# Antibody variants against a thioredoxin domain-containing protein

The target is a thioredoxin domain-containing protein from Lysinibacillus: MNDHRRFLKSFSTNNVGDFFPNQLTLDIEGNTIDTSEISDSPCGYFVFLAGTNCDACNFSVIEEFINKYQKFNYLMLLQGSIEKVNINMDIYSCSMRLISNQLNGNGLIPSVLVINPKGQIVANGIFNSLDILEAIAWPLLHVYNDKKED

The starting antibody Fv, numbered sequentially along each chain: VH: QVQLVQSGAEVKKPGSSVKVSCKASGGTFNKYTLSWVRQAPGQGLEWMGGILLLFGIPNYAQKFQGRVTITADESTSTAYMELSSLRSEDTAVYYCARDNNLGFNFAGFNVDYEVIWGQGTTVTVSS VL: QSALTQPASVSASPGQSITISCTGTSSDVGFYFFVSWYQQHPGKAPKLLIFDVSRRPSGVSHRFSGSKSGNTASLTISGLQAEDEADYYCSSFIGPGAWVFGTGTKVTVL

A model of the two together, with the target as the first chain:
Amino acid sequence: MNDHRRFLKSFSTNNVGDFFPNQLTLDIEGNTIDTSEISDSPCGYFVFLAGTNCDACNFSVIEEFINKYQKFNYLMLLQGSIEKVNINMDIYSCSMRLISNQLNGNGLIPSVLVINPKGQIVANGIFNSLDILEAIAWPLLHVYNDKKED
Amino acid sequence: QVQLVQSGAEVKKPGSSVKVSCKASGGTFNKYTLSWVRQAPGQGLEWMGGILLLFGIPNYAQKFQGRVTITADESTSTAYMELSSLRSEDTAVYYCARDNNLGFNFAGFNVDYEVIWGQGTTVTVSS
Amino acid sequence: QSALTQPASVSASPGQSITISCTGTSSDVGFYFFVSWYQQHPGKAPKLLIFDVSRRPSGVSHRFSGSKSGNTASLTISGLQAEDEADYYCSSFIGPGAWVFGTGTKVTVL
Repeated sequence: MNDHRRFLKSFSTNNVGDFFPNQLTLDIEGNTIDTSEISDSPCGYFVFLAGTNCDACNFSVIEEFINKYQKFNYLMLLQGSIEKVNINMDIYSCSMRLISNQLNGNGLIPSVLVINPKGQIVANGIFNSLDILEAIAWPLLHVYNDKKED
Repeated sequence: QVQLVQSGAEVKKPGSSVKVSCKASGGTFNKYTLSWVRQAPGQGLEWMGGILLLFGIPNYAQKFQGRVTITADESTSTAYMELSSLRSEDTAVYYCARDNNLGFNFAGFNVDYEVIWGQGTTVTVSS
Repeated sequence: QSALTQPASVSASPGQSITISCTGTSSDVGFYFFVSWYQQHPGKAPKLLIFDVSRRPSGVSHRFSGSKSGNTASLTISGLQAEDEADYYCSSFIGPGAWVFGTGTKVTVL
């Protein structure tokens, strides 16, 4: 029986400390995106992993967060149709399994990768509210008011 | 080791409130979630709510929303659960439990799951 | 979504094996799902037996094993002993800092 192969990686599996790759393969057709800008952001980068058939995926929380913290850069990797997400940010449709494999993730959504200006993942987690998303973002948020735009 | 020590048993009247404490000895207080779980006589375990200690963010089970308040004081390494408008159905043993599943990971938090339980606090609600 | 379903009771003779099921409505896609199993003797706090579906904490007997298929997790107790007579609960996380428990299974050693 292969249902246990659908379990995501264990609680202890974690990509915190990894550097974000310079390229991602989005789907089984081999379409790719260049992600090298993630390793050289002015204030930090957030990568959201979500899906349109995900009941827990509250896109209004993501929209509220990005409107509140406009100094950061943002990307959404979305399983499903981009037309169903009305947020002003870069969004790419993808296979979440392929993305999770490339990022050494657990495949759970909705989740976020919090990435420092040098491209290192400093936090990750699932979220169901703005408060929780802000808690995950703490490594970048605790100095947010000290960050100045160039 | 680390221990969770809870306040003593309480006898309360319907309509009143109870506040149970849970003091952690040893270890870092704020890298954990602390939950409250109750067990009525002859019944199963029931999660009431918890608090993300690092940020003071509570989360409550829907059944208890509006009646339960969970707080923590980092300076004394103590968490509290207050349950208001008590009824006879609230008679139970109330446990605190501390675990390291925050629902997210920071550097230095990626370890195997662990949980410890307090000894339990019996609350009896009778007229 | 508020409770995981377990059989109310299971019994067997010493040396036999039993399996306890735990069935939920949690999705592999939407929420963080880590199944744990707890043993509880009368008057005692629960003790963690299995976390992350199938992993054993240090000091827990290899007679306890866990697995999952779809939305059903299973705890197997092999070589049943008298001290295994207790209540057993599965649990999972349904969001950051939010637990759910199974309905509980009483194990009787005959």

All structures here are computed, and every gain, loss or unchanged result is a prediction rather than a measurement.

## Variant 1

Tyrosine in place of heavy-chain Phe106 (CDR-H3), with histidine in place of light-chain Ser26 (CDR-L1), is predicted to improve binding. Phe106 packs against the target's strand residue Ala123 and helical Ile136, Trp138 and Pro139. Tyrosine keeps that packing, reaches Ala135 and hydrogen-bonds to its backbone, plausibly adding a polar anchor to a hydrophobic fit. His26 grazes target Asp55, where serine had no steady partner. The pose shifts, and heavy-chain Asn101 leaves target Phe11. Neither replacement is isolated, and both enter the parent sequence.

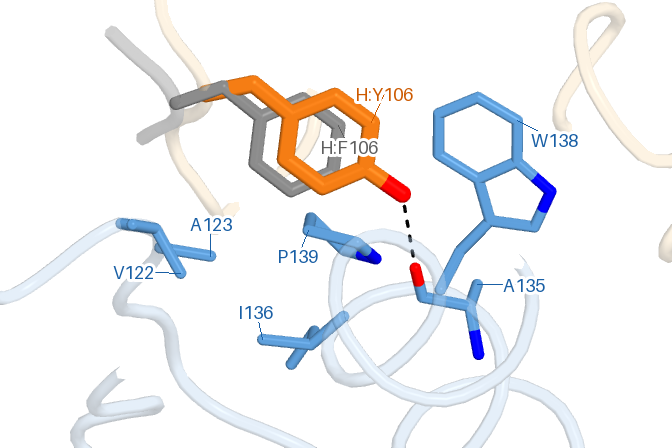
Tyrosine (orange) in place of heavy-chain Phe106 (gray), with target residues including Ala135, Ile136 and Trp138 (blue). In every panel, a dashed line is a polar contact in that particular model; only those that persist from model to model count as bonds in the text.

## Variant 2

With isoleucine in place of heavy-chain Phe104 (CDR-H3) and tryptophan in place of light-chain Phe93 (CDR-L3), the variant underperforms in silico. Ile104 touches target Ala135 as well as Ile136, and Trp93 packs on the target's Ile126, which phenylalanine only brushed. However, the pose moves: heavy-chain Asn105 gains packing on target Asn124 while Tyr106 loses Ile136. The local gains may come at the expense of Tyr106's fit. The parent sequence stands.

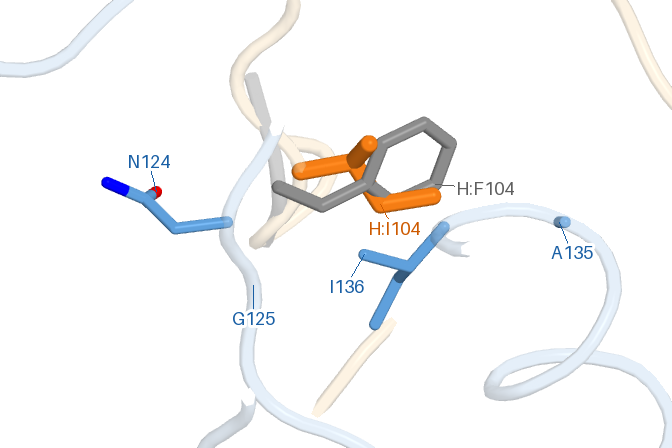
Isoleucine in place of heavy-chain Phe104, near target Ala135 and Ile136.

## Variant 3

Alanine in place of heavy-chain Ile57 (CDR-H2), tyrosine in place of heavy-chain Asn105 and glutamine in place of light-chain Phe31 are predicted to impair binding severely. No reliable complex emerges, so only the old contacts can guide us. Ile57 rests on the target's Asp131 and Ile132, which alanine may be too short to reach. Asn105 lies against target Asn14 and hydrogen-bonds to Asn124, in a polar spot that tyrosine might crowd. Phe31 has no steady contact here. All three replacements are discarded.

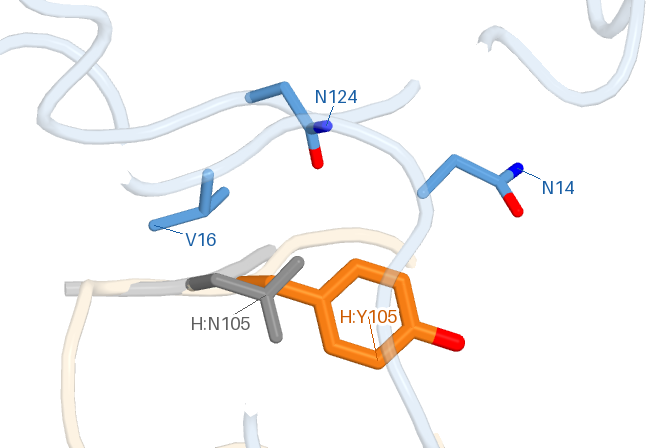
Tyrosine in place of heavy-chain Asn105, with target Asn14, Val16 and Asn124.

## Variant 4

Proline in place of heavy-chain Tyr106, paired with arginine in place of light-chain Phe34 (CDR-L1), underperforms badly in silico and is dropped. The model cannot place this antibody with confidence. Proline removes both the aromatic ring and the hydroxyl that engage the target helix, and it constrains the loop backbone. Phe34 only skims target Phe11, so losing Tyr106 is the likelier cause, although the new charge may contribute.

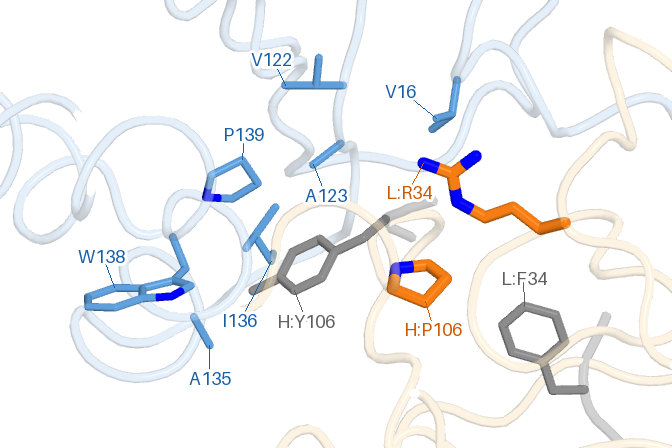
Proline in place of heavy-chain Tyr106 and arginine in place of light-chain Phe34, with target Val16, Ala123, Ile136 and Trp138.

## Variant 5

Next come proline in place of heavy-chain Asn100 (CDR-H3) and glycine in place of light-chain Phe33 (CDR-L1), and the variant outperforms the parent sequence in silico. Neither position holds a steady target contact, before or after. The pose adjusts, and light-chain Phe93 gains packing on target Phe11. Proline restricts a backbone and glycine frees it, so the benefit may come through loop shape. Both are carried forward.

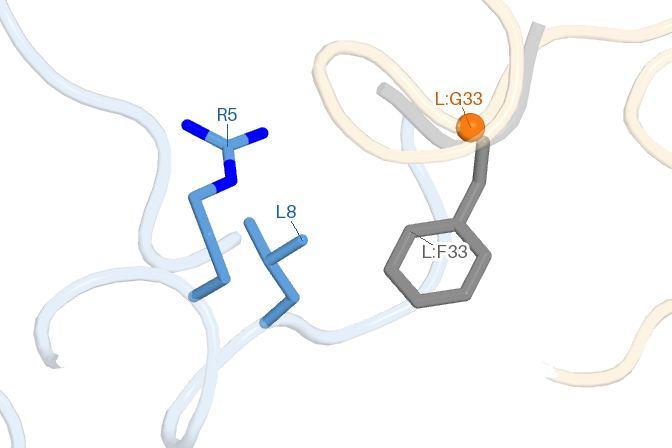
Glycine in place of light-chain Phe33, with target Arg5 and Leu8.

## Variant 6

Glutamate in place of heavy-chain Asp99 and tyrosine in place of heavy-chain Phe104 together impair predicted binding. Position 99 stays clear of the target with either acid. Tyr104 keeps target Ile136 but loses Ala135, and no hydrogen bond appears to compensate. Its hydroxyl may be unwelcome on this nonpolar patch, or the longer glutamate may disturb CDR-H3. Neither is kept.

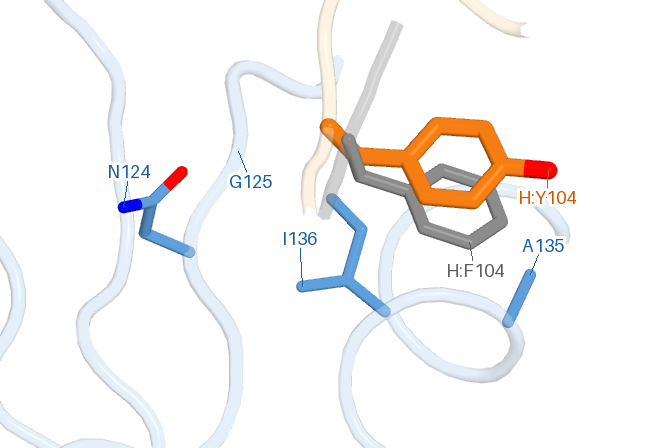
Tyrosine in place of heavy-chain Phe104, with target Asn124, Ala135 and Ile136.

## Variant 7

Three light-chain replacements, alanine in place of Ser27, leucine in place of Phe93 and lysine in place of Ile94, are predicted to improve binding. Leu93 gives up the phenylalanine's packing on target Phe11 and Ile126, and the other positions lack steady contacts throughout. Heavy-chain Tyr106 picks up packing on target Trp138, while heavy-chain Gly103 loses its backbone hydrogen bond to Ile126. These contacts do not readily explain the gain. All three join the parent sequence.

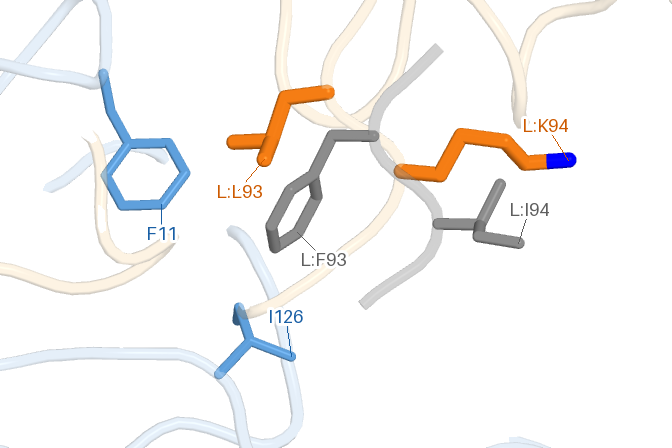
Leucine in place of light-chain Phe93 and lysine in place of light-chain Ile94, with target Phe11 and Ile126.

## Variant 8

A variant with leucine in place of heavy-chain Gly108 (CDR-H3) and leucine in place of light-chain Tyr32 (CDR-L1) underperforms by a wide margin in silico. Tyr32 packs on the target's Ile126, a contact the shorter leucine does not maintain. As the pose shifts, heavy-chain Ile57 and light-chain Pro96 lose target Ile132, and light-chain Phe31 loses target Leu108. Heavy-chain position 108 has no steady contact either way, but the loop may need glycine's flexibility. The parent sequence is retained.

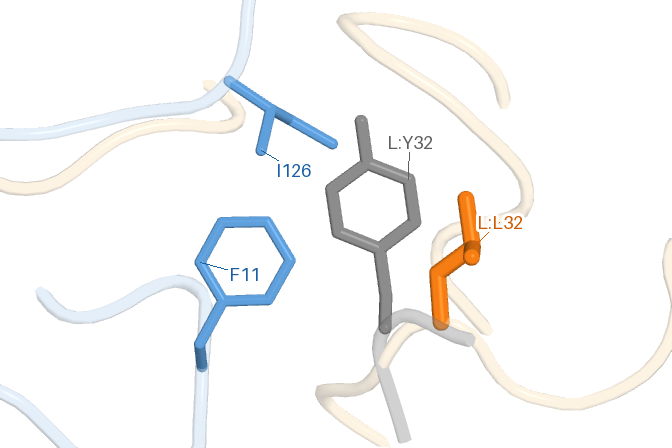
Leucine in place of light-chain Tyr32, with target Phe11 and Ile126.

## Variant 9

Isoleucine in place of heavy-chain Phe55 (CDR-H2), plus leucine in place of heavy-chain Phe109 (CDR-H3), is predicted to impair binding sharply. Phe55 spans target Ala135 and Trp138, whereas isoleucine reaches only Ala135. Leu109 loses a glancing contact with target Phe7. In the shifted pose, light-chain Phe31 finds target Ile126, but heavy-chain Ile57 leaves Ile132 and Tyr106 leaves Trp138. Weaker packing along the target helix is a plausible cause, and the pair is set aside.

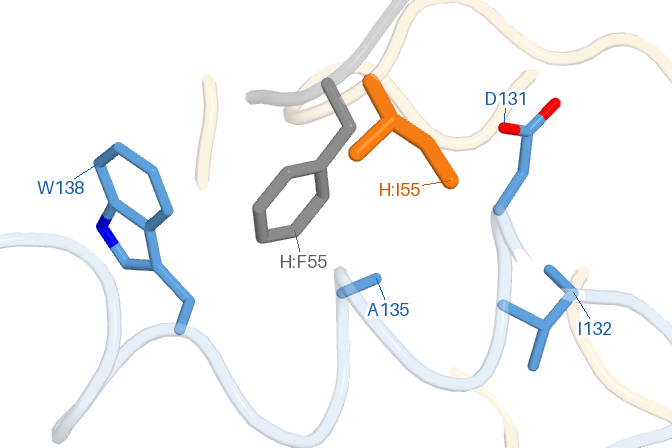
Isoleucine in place of heavy-chain Phe55, with target Ile132, Ala135 and Trp138.

## Variant 10

With arginine in place of heavy-chain Tyr113 (CDR-H3) and methionine in place of light-chain Phe51 (framework), predicted binding is greatly impaired. Neither original residue steadily touches the target in the parent sequence, and the variant yields no dependable pose, so contacts offer no explanation. These aromatics may support the binding loops from within the antibody. Both stay as they were.

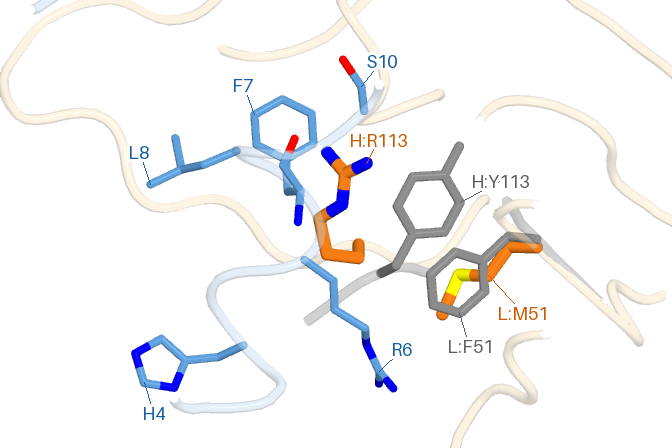
Arginine in place of heavy-chain Tyr113 and methionine in place of light-chain Phe51, overlaid on the parent's pose near target Arg6, Phe7 and Ser10.

## Variant 11

Tyrosine in place of heavy-chain Phe104, leucine in place of heavy-chain Phe109 and isoleucine in place of light-chain Pro96 (CDR-L3) underperform markedly in silico. The antibody docks differently. Tyr104 adds target Ile132 to Ala135 and Ile136, and Leu109 brushes Thr13 instead of Phe7. Where Pro96 sat on target Ile132, Ile96 meets Ala123, Ile136 and Pro139, the patch Tyr106 occupies in the parent. The new contacts apparently cannot make up for the original arrangement, and nothing is carried forward.

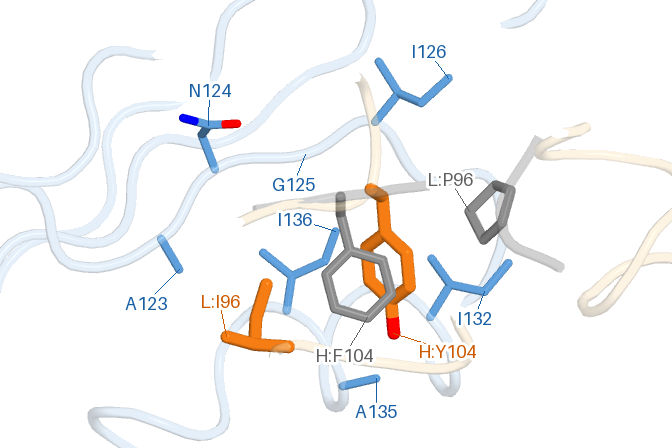
Tyrosine in place of heavy-chain Phe104 and isoleucine in place of light-chain Pro96, with target Ala123, Ile132 and Ile136.

## Variant 12

Threonine in place of heavy-chain Leu54 and tyrosine in place of heavy-chain Phe55 are predicted to impair binding heavily. Both original residues pack on target Trp138, and Phe55 also covers Ala135. The new pose is too uncertain to read, but each replacement brings a hydroxyl to a hydrophobic contact, which may weaken it. The parent sequence is unchanged.

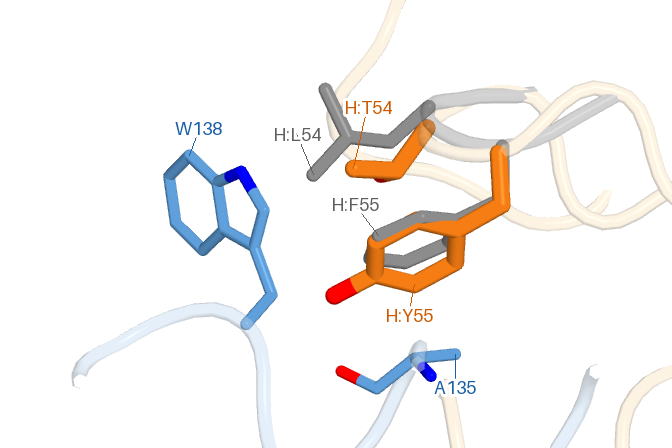
Threonine in place of heavy-chain Leu54 and tyrosine in place of heavy-chain Phe55, superimposed on the parent's pose beside target Ala135 and Trp138.

## Variant 13

Isoleucine in place of heavy-chain Leu52, with leucine in place of heavy-chain Ile57, underperforms in silico and is not adopted. Position 52 loses a faint contact with target Ile132, and position 57 loses both Asp131 and Ile132. The pose slides: heavy-chain Tyr113 meets target Phe11, and light-chain Phe31 trades target Leu108 for Ala56 and Ile126. Since these side chains are isomers, branching seems to matter here beyond hydrophobicity.

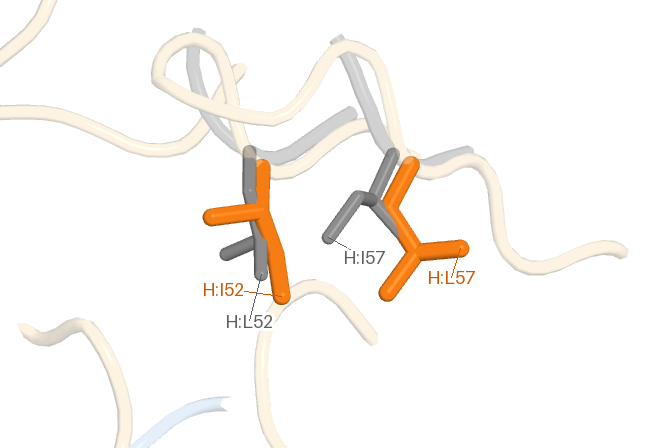
Isoleucine in place of heavy-chain Leu52 and leucine in place of heavy-chain Ile57, with the parent overlaid on the new pose and no target residue close enough to draw.

## Variant 14

Histidine in place of heavy-chain Asn105 and arginine in place of heavy-chain Phe109 leave predicted binding about the same. His105 preserves the packing on target Phe11 and Asn14 and the backbone pairing with Asn124, but loses asparagine's side-chain hydrogen bond to Asn124. Arg109 gives up the light touch on target Phe7. Unless the effects cancel, neither lost contact seems essential. The parent sequence stays.

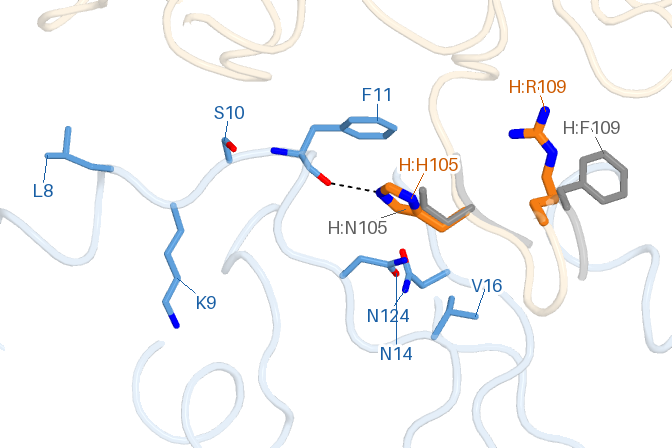
Histidine in place of heavy-chain Asn105 and arginine in place of heavy-chain Phe109, with target Phe11, Asn14 and Asn124.

## What the predictions favor

Variant 7 is the best overall, far outperforming the starting antibody in silico with a confidently modelled interface. It carries heavy-chain Pro100 and Tyr106 and light-chain His26, Ala27, Gly33, Leu93 and Lys94.

Its sequence is: VH: QVQLVQSGAEVKKPGSSVKVSCKASGGTFNKYTLSWVRQAPGQGLEWMGGILLLFGIPNYAQKFQGRVTITADESTSTAYMELSSLRSEDTAVYYCARDPNLGFNYAGFNVDYEVIWGQGTTVTVSS VL: QSALTQPASVSASPGQSITISCTGTHADVGFYGFVSWYQQHPGKAPKLLIFDVSRRPSGVSHRFSGSKSGNTASLTISGLQAEDEADYYCSSLKGPGAWVFGTGTKVTVL

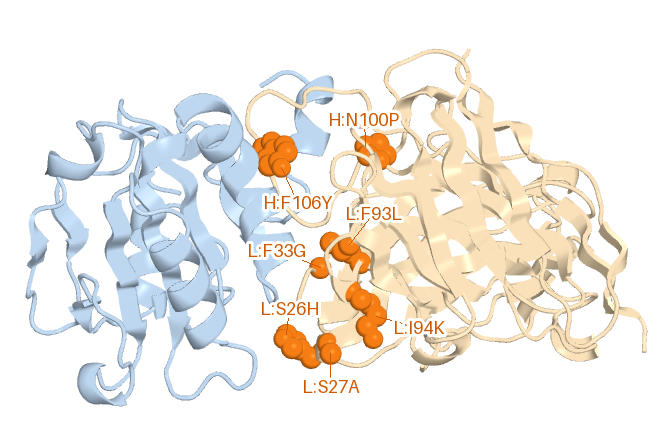
The final complex, with the target pale blue, the antibody pale orange and side chains that differ from the start as orange spheres.

Replacements always come in groups, so individual preferences remain inferences. The predictions favor close hydrophobic packing on the target's helical face from Asp131 to Pro139. On the heavy chain, that means Leu54 and Phe55 against Trp138, branched Ile57 against Asp131 and Ile132, and Phe104 against Ala135 and Ile136. Heavy-chain position 106 suits tyrosine, which combines aromatic packing with a hydrogen bond to the Ala135 backbone.

Along the target strand, they favor backbone pairing, from heavy-chain Asn105 to Asn124 and from Ala107 to Val122, with histidine also tolerated at 105. The light chain supplies rings around this core: Phe31 on target Leu108, Tyr32 on Ile126, Phe34 on Ser10 and Pro96 on Ile132.

The predictions argue against shrinking or rebranching the helix-facing side chains, adding hydroxyls that find no partner, and accepting new contacts that displace established ones. Residues without steady target contacts also deserve care, since changing them accompanies both predicted gains and large predicted losses.